# Side-chain recognition between a nanobody and a DUF488 domain

The site on this DUF488 domain-containing protein posed a problem of mixed chemistry. Its largely helical surface set leucine, isoleucine and tryptophan among charges of both signs, so a binder had to cover nonpolar groups while accommodating their polar neighbours. All structures and binding changes described here were predicted by computation, and none was observed experimentally.

Target: MGIRIVRLGSERSPDEGPRIGTVRRPPRGVPRTEFARQNWYDLWYPNLAPSVETMKLGQQAGDAAKWQIFAKRFLAEMRQPDAARTIALLATLSHHANFSLGCYCQDESRCHRSILRTLLKDCQASILS

Starting nanobody: QVQLQESGGGLVQAGGSLRLSCAASGTISRLKIEGWYRQAPGKEREFVATIIGADNIYYADSVKGRFTISRDNAKNTVYLQMNSLKPEDTAVYYCAVYAPSRSGPYIFTDYWGQGTQVTVSS

The two are predicted to dock like this:
């Protein structure tokens, strides 16, 4: 049982379970009825996405120094009560169910899902990939 | 409150190696971002390397391939292994930790060490 950290839109793993979109915006140009069928997500959960202001920092991050600034801001946002409690809840559930979290970026190392992976590991989540 | 102490600086010839250590004391959240910065005389402090959690690591382009950041959680210490040193690496090196402040668990701040001098002679 465990969590997969995925790129939204990628092929599903056989035992993936529900795909949770930790993104602030839906996929561009896709009708809502197609989100699950086209492997975007089964559930929209923007509460684990960066705020609009923090997203702008990530989009403008051309180097590791600017990425670090994004990472600091996002970490602080995910430590607020609602996000932190959700991360702890997901970490606990990961030992009893399969599901995935994802965002759109191709490169996980420059996407907030890399920070979510770190936060989930810190809460001792079962992470499959 | 976090207190940081750098060590391992010194004088080395070009091409040499040094290992910097940053020991942290006080109460530290496991959810933190640690890093190294440097400041040469007359220049602005610049980013060198950062580690987020166990394995989320980033380097400045100027040091990539030569420097390695690592962490020993048991010792609450972060390291910077500096190989193939060049005269332009001469600077005061600071470690920094971004972690919750004494003002509350939801208010984050940077904690800085006092710095350690690295001098690379040609």

Numbering runs sequentially along each chain, without an antibody scheme. Replaced residues belong to the binder, and their contact partners to the target. Each step was built on and compared with the current lead, initially the starting nanobody.

Step 1. I52S in CDR2 was paired with Y106Q in CDR3. I52 had grazed A71 and T118, while Y106 lay against R79, Q80 and P81, its backbone hydrogen-bonded to Q80. The modelled interface deteriorated sharply. No reliable binding arrangement emerged; both replacements removed nonpolar surface, and either could have been responsible.

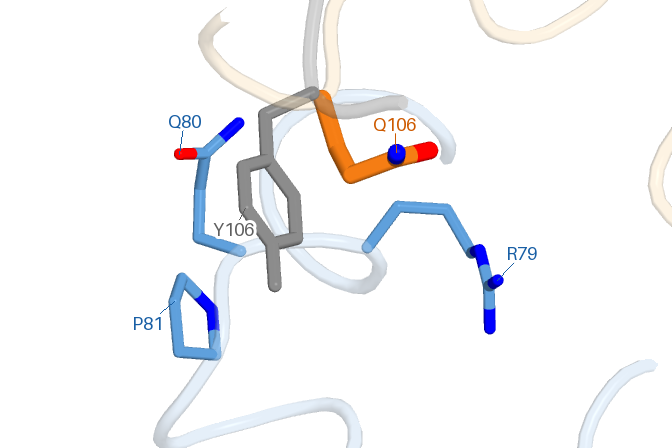
Y106Q overlaid on the earlier pose near R79, Q80 and P81, with the old side chain gray, the new orange and target residues blue. Each close-up shows one of several predicted models, with close polar atoms joined by dashes; only those that persist from model to model count as bonds in the text.

Step 2. G53D and N56L altered CDR2, where G53 had just reached T118 and N56 had brushed S114, I115 and T118. A large deterioration of the modelled interface followed. L56 packed against I115, but D53 approached the likewise negative D122, and binder T50 stopped packing on Q68. Charge repulsion was a plausible contributor.

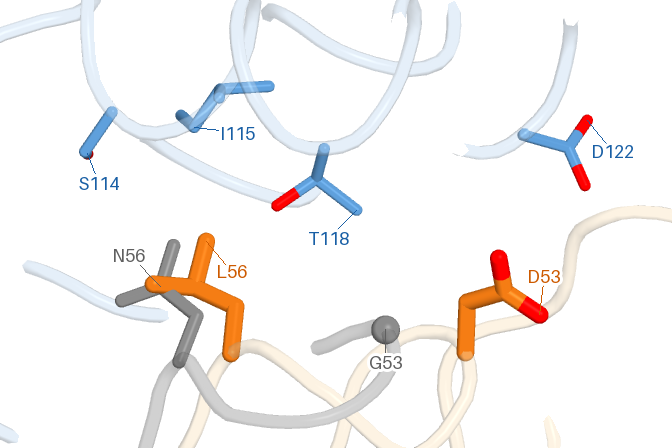
G53D and N56L beside S114, I115, T118 and D122.

Step 3. I33D replaced a CDR1 isoleucine that rested on A71, K72 and L75. The modelled interface deteriorated severely, leaving no dependable pose. Despite the nearby lysine, a carboxylate was probably costly to strip of water against this largely nonpolar patch.

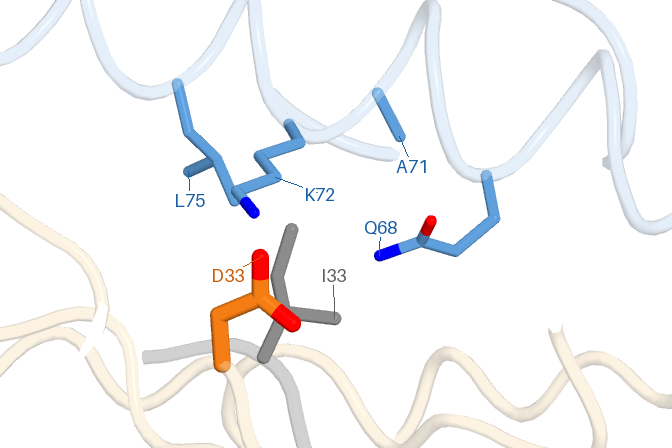
I33D with Q68, A71, K72 and L75.

Step 4. Y58N exchanged a CDR2 tyrosine that had packed against and hydrogen-bonded to both W67 and S109, the latter bond through its backbone. The modelled interface improved, and the variant became the current lead. N58 still lay on W67 and bonded to the A64 backbone, while binder N56 gained hydrogen bonds to T118 and the S114 backbone. The smaller amide may have let the loop settle more favourably.

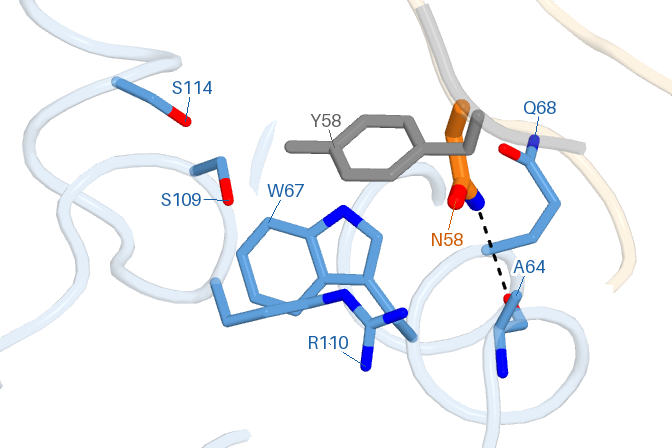
Y58N among A64, W67, Q68, S109, R110 and S114.

Step 5. I52Q and G53L changed neighbours in light contact with T118, the isoleucine also skimming A71. Together they made the modelled interface deteriorate greatly. The binder could not be placed with confidence, perhaps because of added polarity at 52, added bulk at 53, or both.

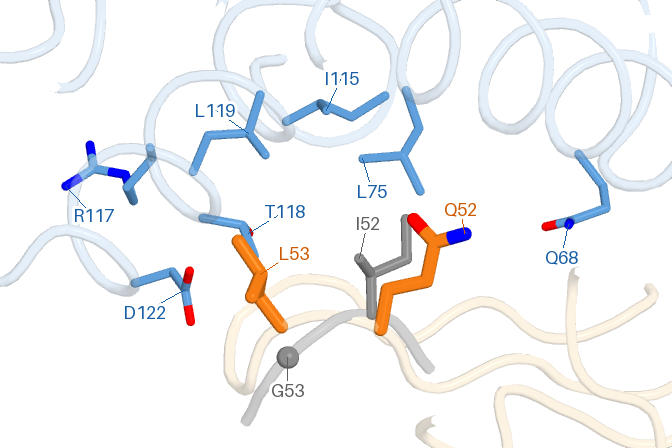
I52Q and G53L overlaid on the earlier pose near L75, I115, T118 and L119.

Step 6. K32Y in CDR1 accompanied F108L in CDR3. K32 had scarcely met L75, whereas F108 covered L75, A76 and R79. The modelled interface deteriorated. Both new residues packed on L75 and R79, and Y32 hydrogen-bonded to R79. Binder R30 gained packing on D122, but binder L31 lost its hold on R79, L119 and D122, suggesting that the new contacts displaced useful ones.

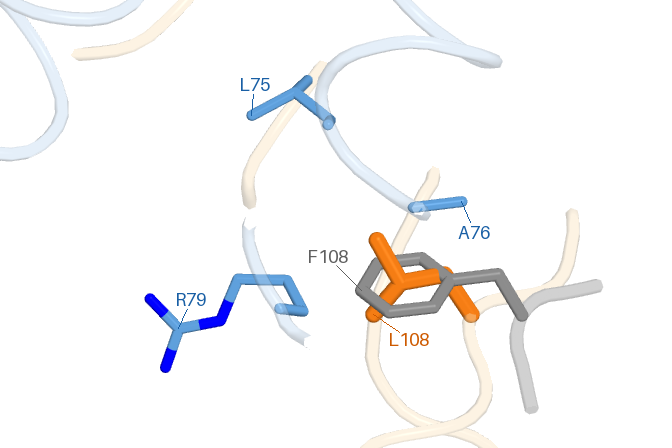
F108L against L75, A76 and R79.

Step 7. I52Q was tested alone, at the isoleucine bordering A71 and T118. Again the modelled interface deteriorated sharply, with no credible pose. This replacement was thus sufficient for a loss like that in step 5, probably because an amide suited the surroundings of L75 and I115 poorly.

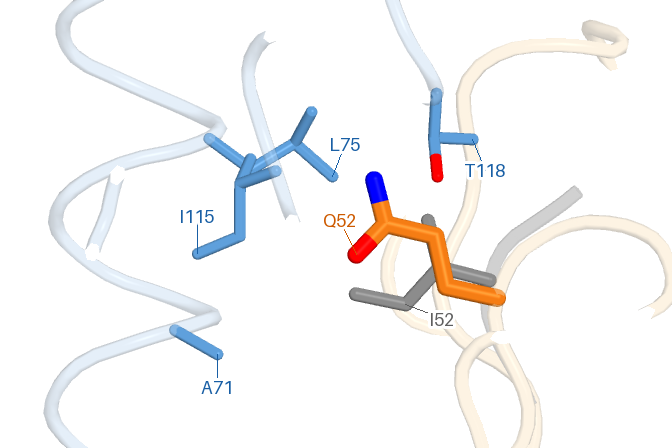
I52Q near A71, L75, I115 and T118.

Step 8. I52L was combined with N58D. I52 had touched A71 and T118 lightly; N58 had bonded to the A64 backbone and leaned on W67. The result was a deterioration of the modelled interface. L52 packed on L75, I115 and T118, while D58 hydrogen-bonded to W67 and formed a salt bridge with R110. These attractive contacts did not explain the decline, though the bond to A64 was gone.

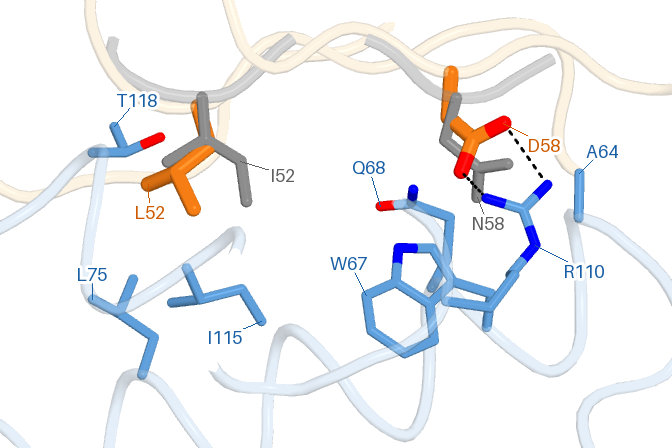
I52L and N58D with A64, W67, L75, R110, I115 and T118.

Step 9. D55Q and N58L replaced CDR2 residues that had supplied a salt bridge to K121 and contacts with A64 and W67, respectively. Here the modelled interface deteriorated. Q55 hardly reached K121, L58 packed on W67 and R110, and binder N56 lost its bonds to S114 and T118. Dismantling this polar network was the likely cost.

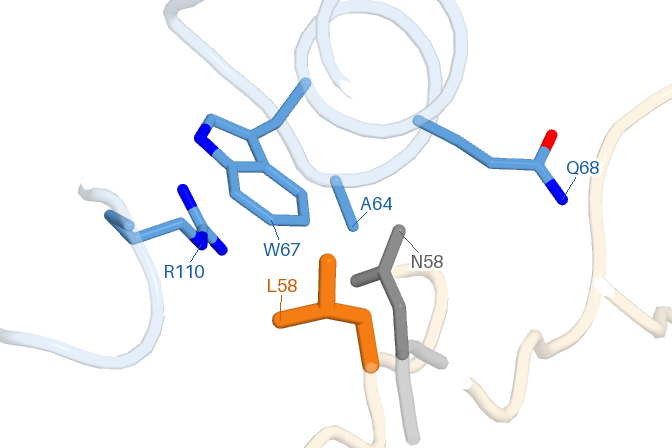
N58L beside A64, W67, Q68 and R110.

Step 10. N58Q lengthened the amide that had engaged W67 and the A64 backbone. The modelled interface was essentially unchanged, and the current lead stayed. Q58 remained on W67 and hydrogen-bonded to R110 and the S109 backbone, apparently an even exchange of partners.

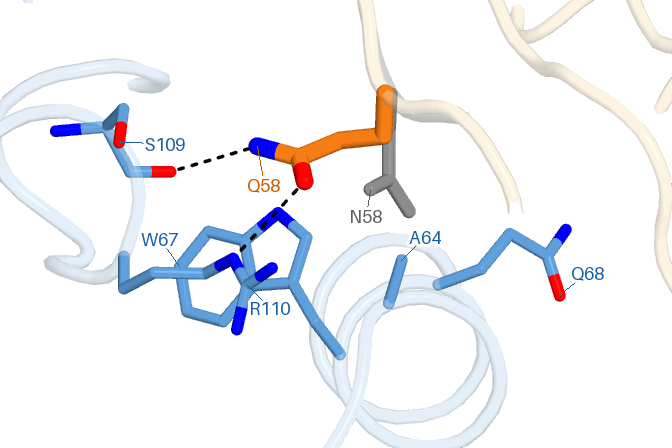
N58Q among A64, W67, Q68, S109 and R110.

Step 11. K32R substituted a lysine at the fringe of L75. This made little difference to the modelled interface and was not kept. Arginine preserved the charge and touched L75 just as faintly, consistent with a peripheral role.

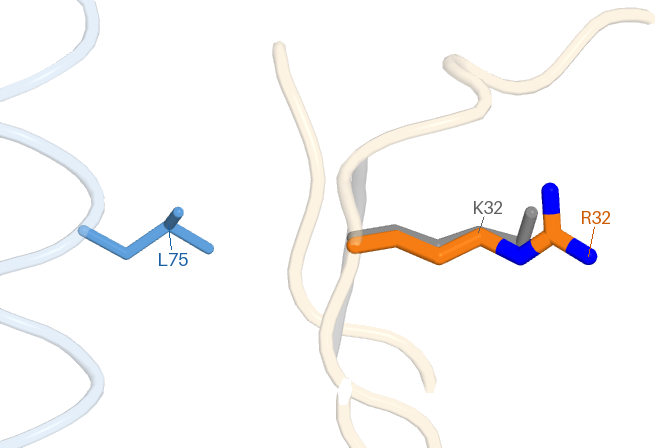
K32R next to L75.

Step 12. I33P and I52P replaced the isoleucine seated on A71, K72 and L75 and the one skirting A71 and T118. The modelled interface deteriorated drastically, and no trustworthy pose remained. Proline lacks a backbone NH and restricts the chain, so distortion may have compounded lost packing.

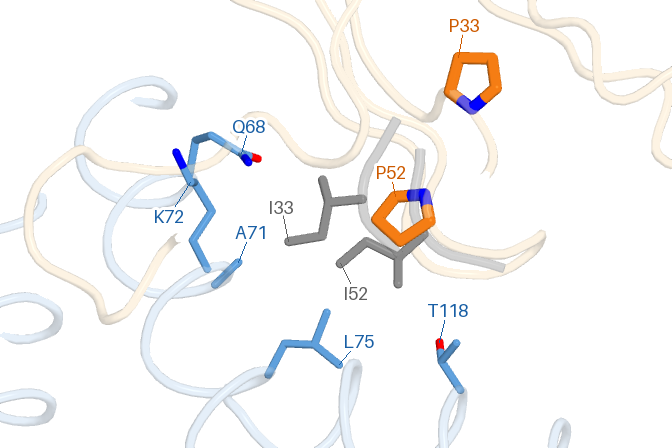
I33P and I52P overlaid on the earlier pose near A71, K72, L75 and T118.

Step 13. R30N removed a CDR1 arginine that had formed a salt bridge with D122. The modelled interface held about level, leaving the current lead in place. N30 made only glancing contact with D122. The bridge had evidently contributed little, as is common where water competes for charges.

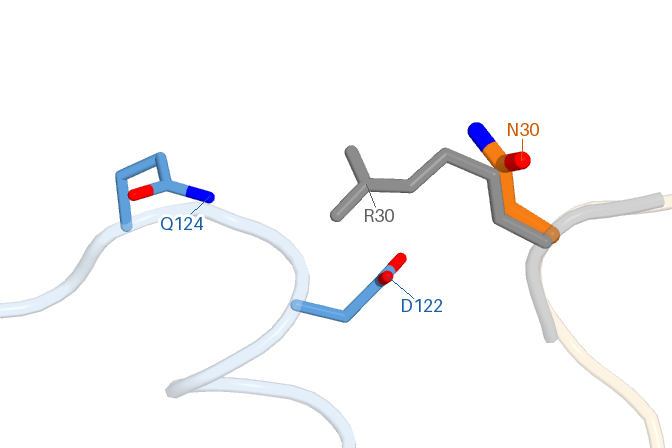
R30N near D122 and Q124.

Step 14. T50S in CDR2 was joined to F108L. T50 by then only grazed Q68, and F108 lay across L75, A76 and R79. With this pair the modelled interface improved, giving a new current lead. S50 hydrogen-bonded to Q68, as did binder N58; L108 kept the phenylalanine's partners, and binder L31 gained packing on L75. Trimming both side chains may have eased the fit, but neither was tested alone.

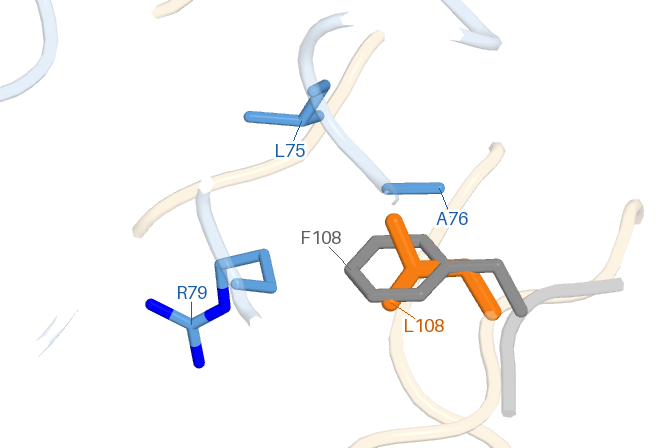
F108L with L75, A76 and R79.

Step 15. G53P replaced the glycine at the edge of T118. The deterioration of the modelled interface was large, and the pose became uncertain. Every variant lacking this glycine had fared badly, suggesting a need for its small size or backbone freedom, although only proline was tested singly.

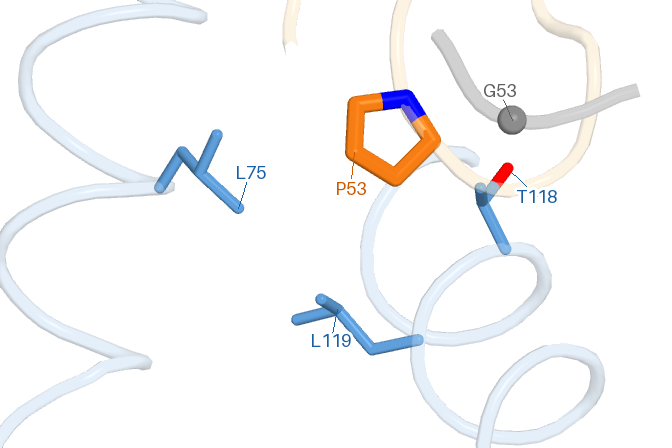
G53P overlaid on the earlier pose near L75, T118 and L119.

Step 16. L31A shortened a CDR1 leucine that had packed against L75 and L119. No appreciable change in the modelled interface resulted, so leucine stayed. A31 met R79 instead, and binder R30 lost its bridge to D122. This part of CDR1 seemed able to rearrange cheaply.

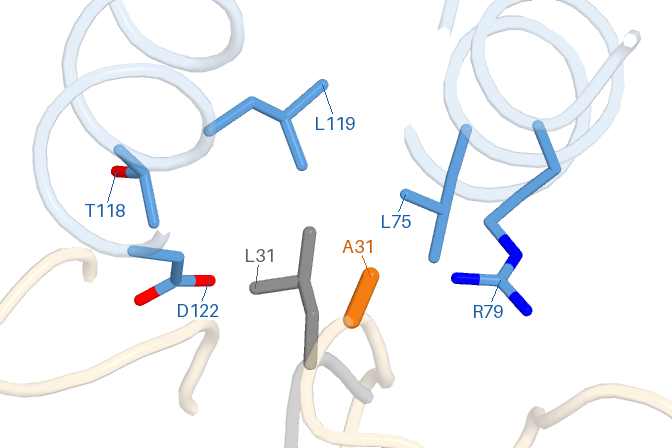
L31A among L75, R79, T118, L119 and D122.

Step 17. I52L was paired with N56T. I52 now packed on T118, and N56 bonded to T118 and the S114 backbone. The modelled interface deteriorated. L52 reached both I115 and T118, but T56 kept only the bond to T118. Losing the S114 bond may have mattered, though leucine at 52, also present in step 8, could have shared the blame.

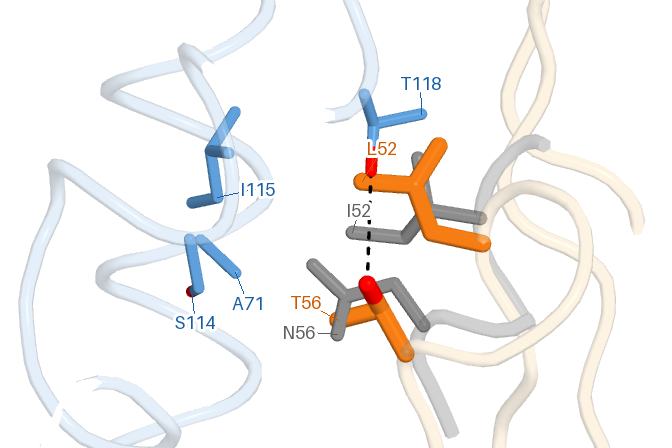
I52L and N56T beside A71, S114, I115 and T118.

Step 18. I57T in CDR2 accompanied Y106I. I57 had no stable partner, while Y106 lay on Q80 and P81, its backbone bonded to Q80. The modelled interface improved, and both replacements were kept. T57 also lacked a steady partner, but I106 settled on A76 and E77. Binder P100 gained packing on L75 and A76, and binder R102 on R79; binder L31 and L108 left L75, and binder N58 lost its bond to Q68. CDR3 repacking was a plausible cause, though an indirect effect of T57 remained possible.

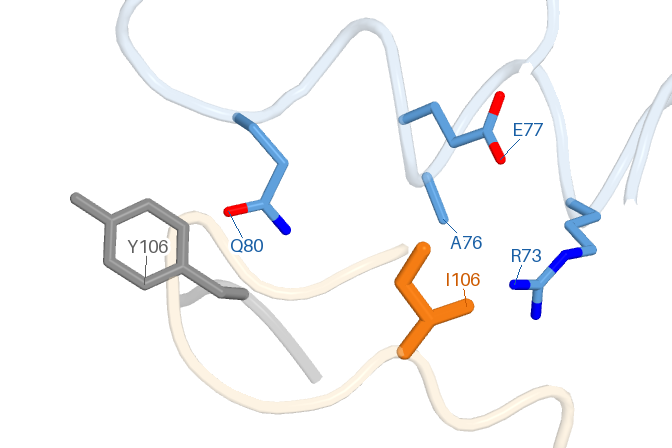
Y106I near R73, A76, E77 and Q80, with the old binder overlaid on the new pose.

The best design overall came from step 18 and carried T50S, I57T, Y58N, Y106I and F108L. Its modelled interface was confidently predicted and greatly improved over the start.

Final nanobody: QVQLQESGGGLVQAGGSLRLSCAASGTISRLKIEGWYRQAPGKEREFVASIIGADNTNYADSVKGRFTISRDNAKNTVYLQMNSLKPEDTAVYYCAVYAPSRSGPIILTDYWGQGTQVTVSS

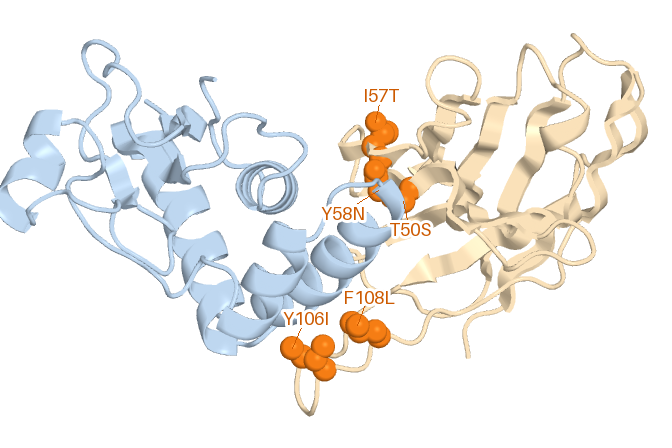
The final complex, target pale blue and binder pale orange, with side chains that differ from the start as orange spheres.

For this target, the predictions favoured a nonpolar core: binder I33 on A71, K72 and L75, and binder I52 on I115 and T118, with glycine retained at 53. Around it they favoured neutral hydrogen-bonding side chains in CDR2: S50 facing Q68, N56 facing S114 and T118, and asparagine or glutamine at 58 against W67. In CDR3, aliphatic I106 and L108 suited the helix from K72 to E77, though each arrived with another replacement. Binder F47 on A64, A65 and Q68, and Y98 and D110 on K72, persisted untested; the bridge from binder D55 to K121 was never removed alone. Binder positions 30 to 32 tolerated the single replacements tried.

The predictions disfavoured aspartate at 33, glutamine at 52, proline in the core, and combinations that broke the CDR2 polar network. Additional contacts or a new salt bridge did not by themselves ensure a better modelled interface.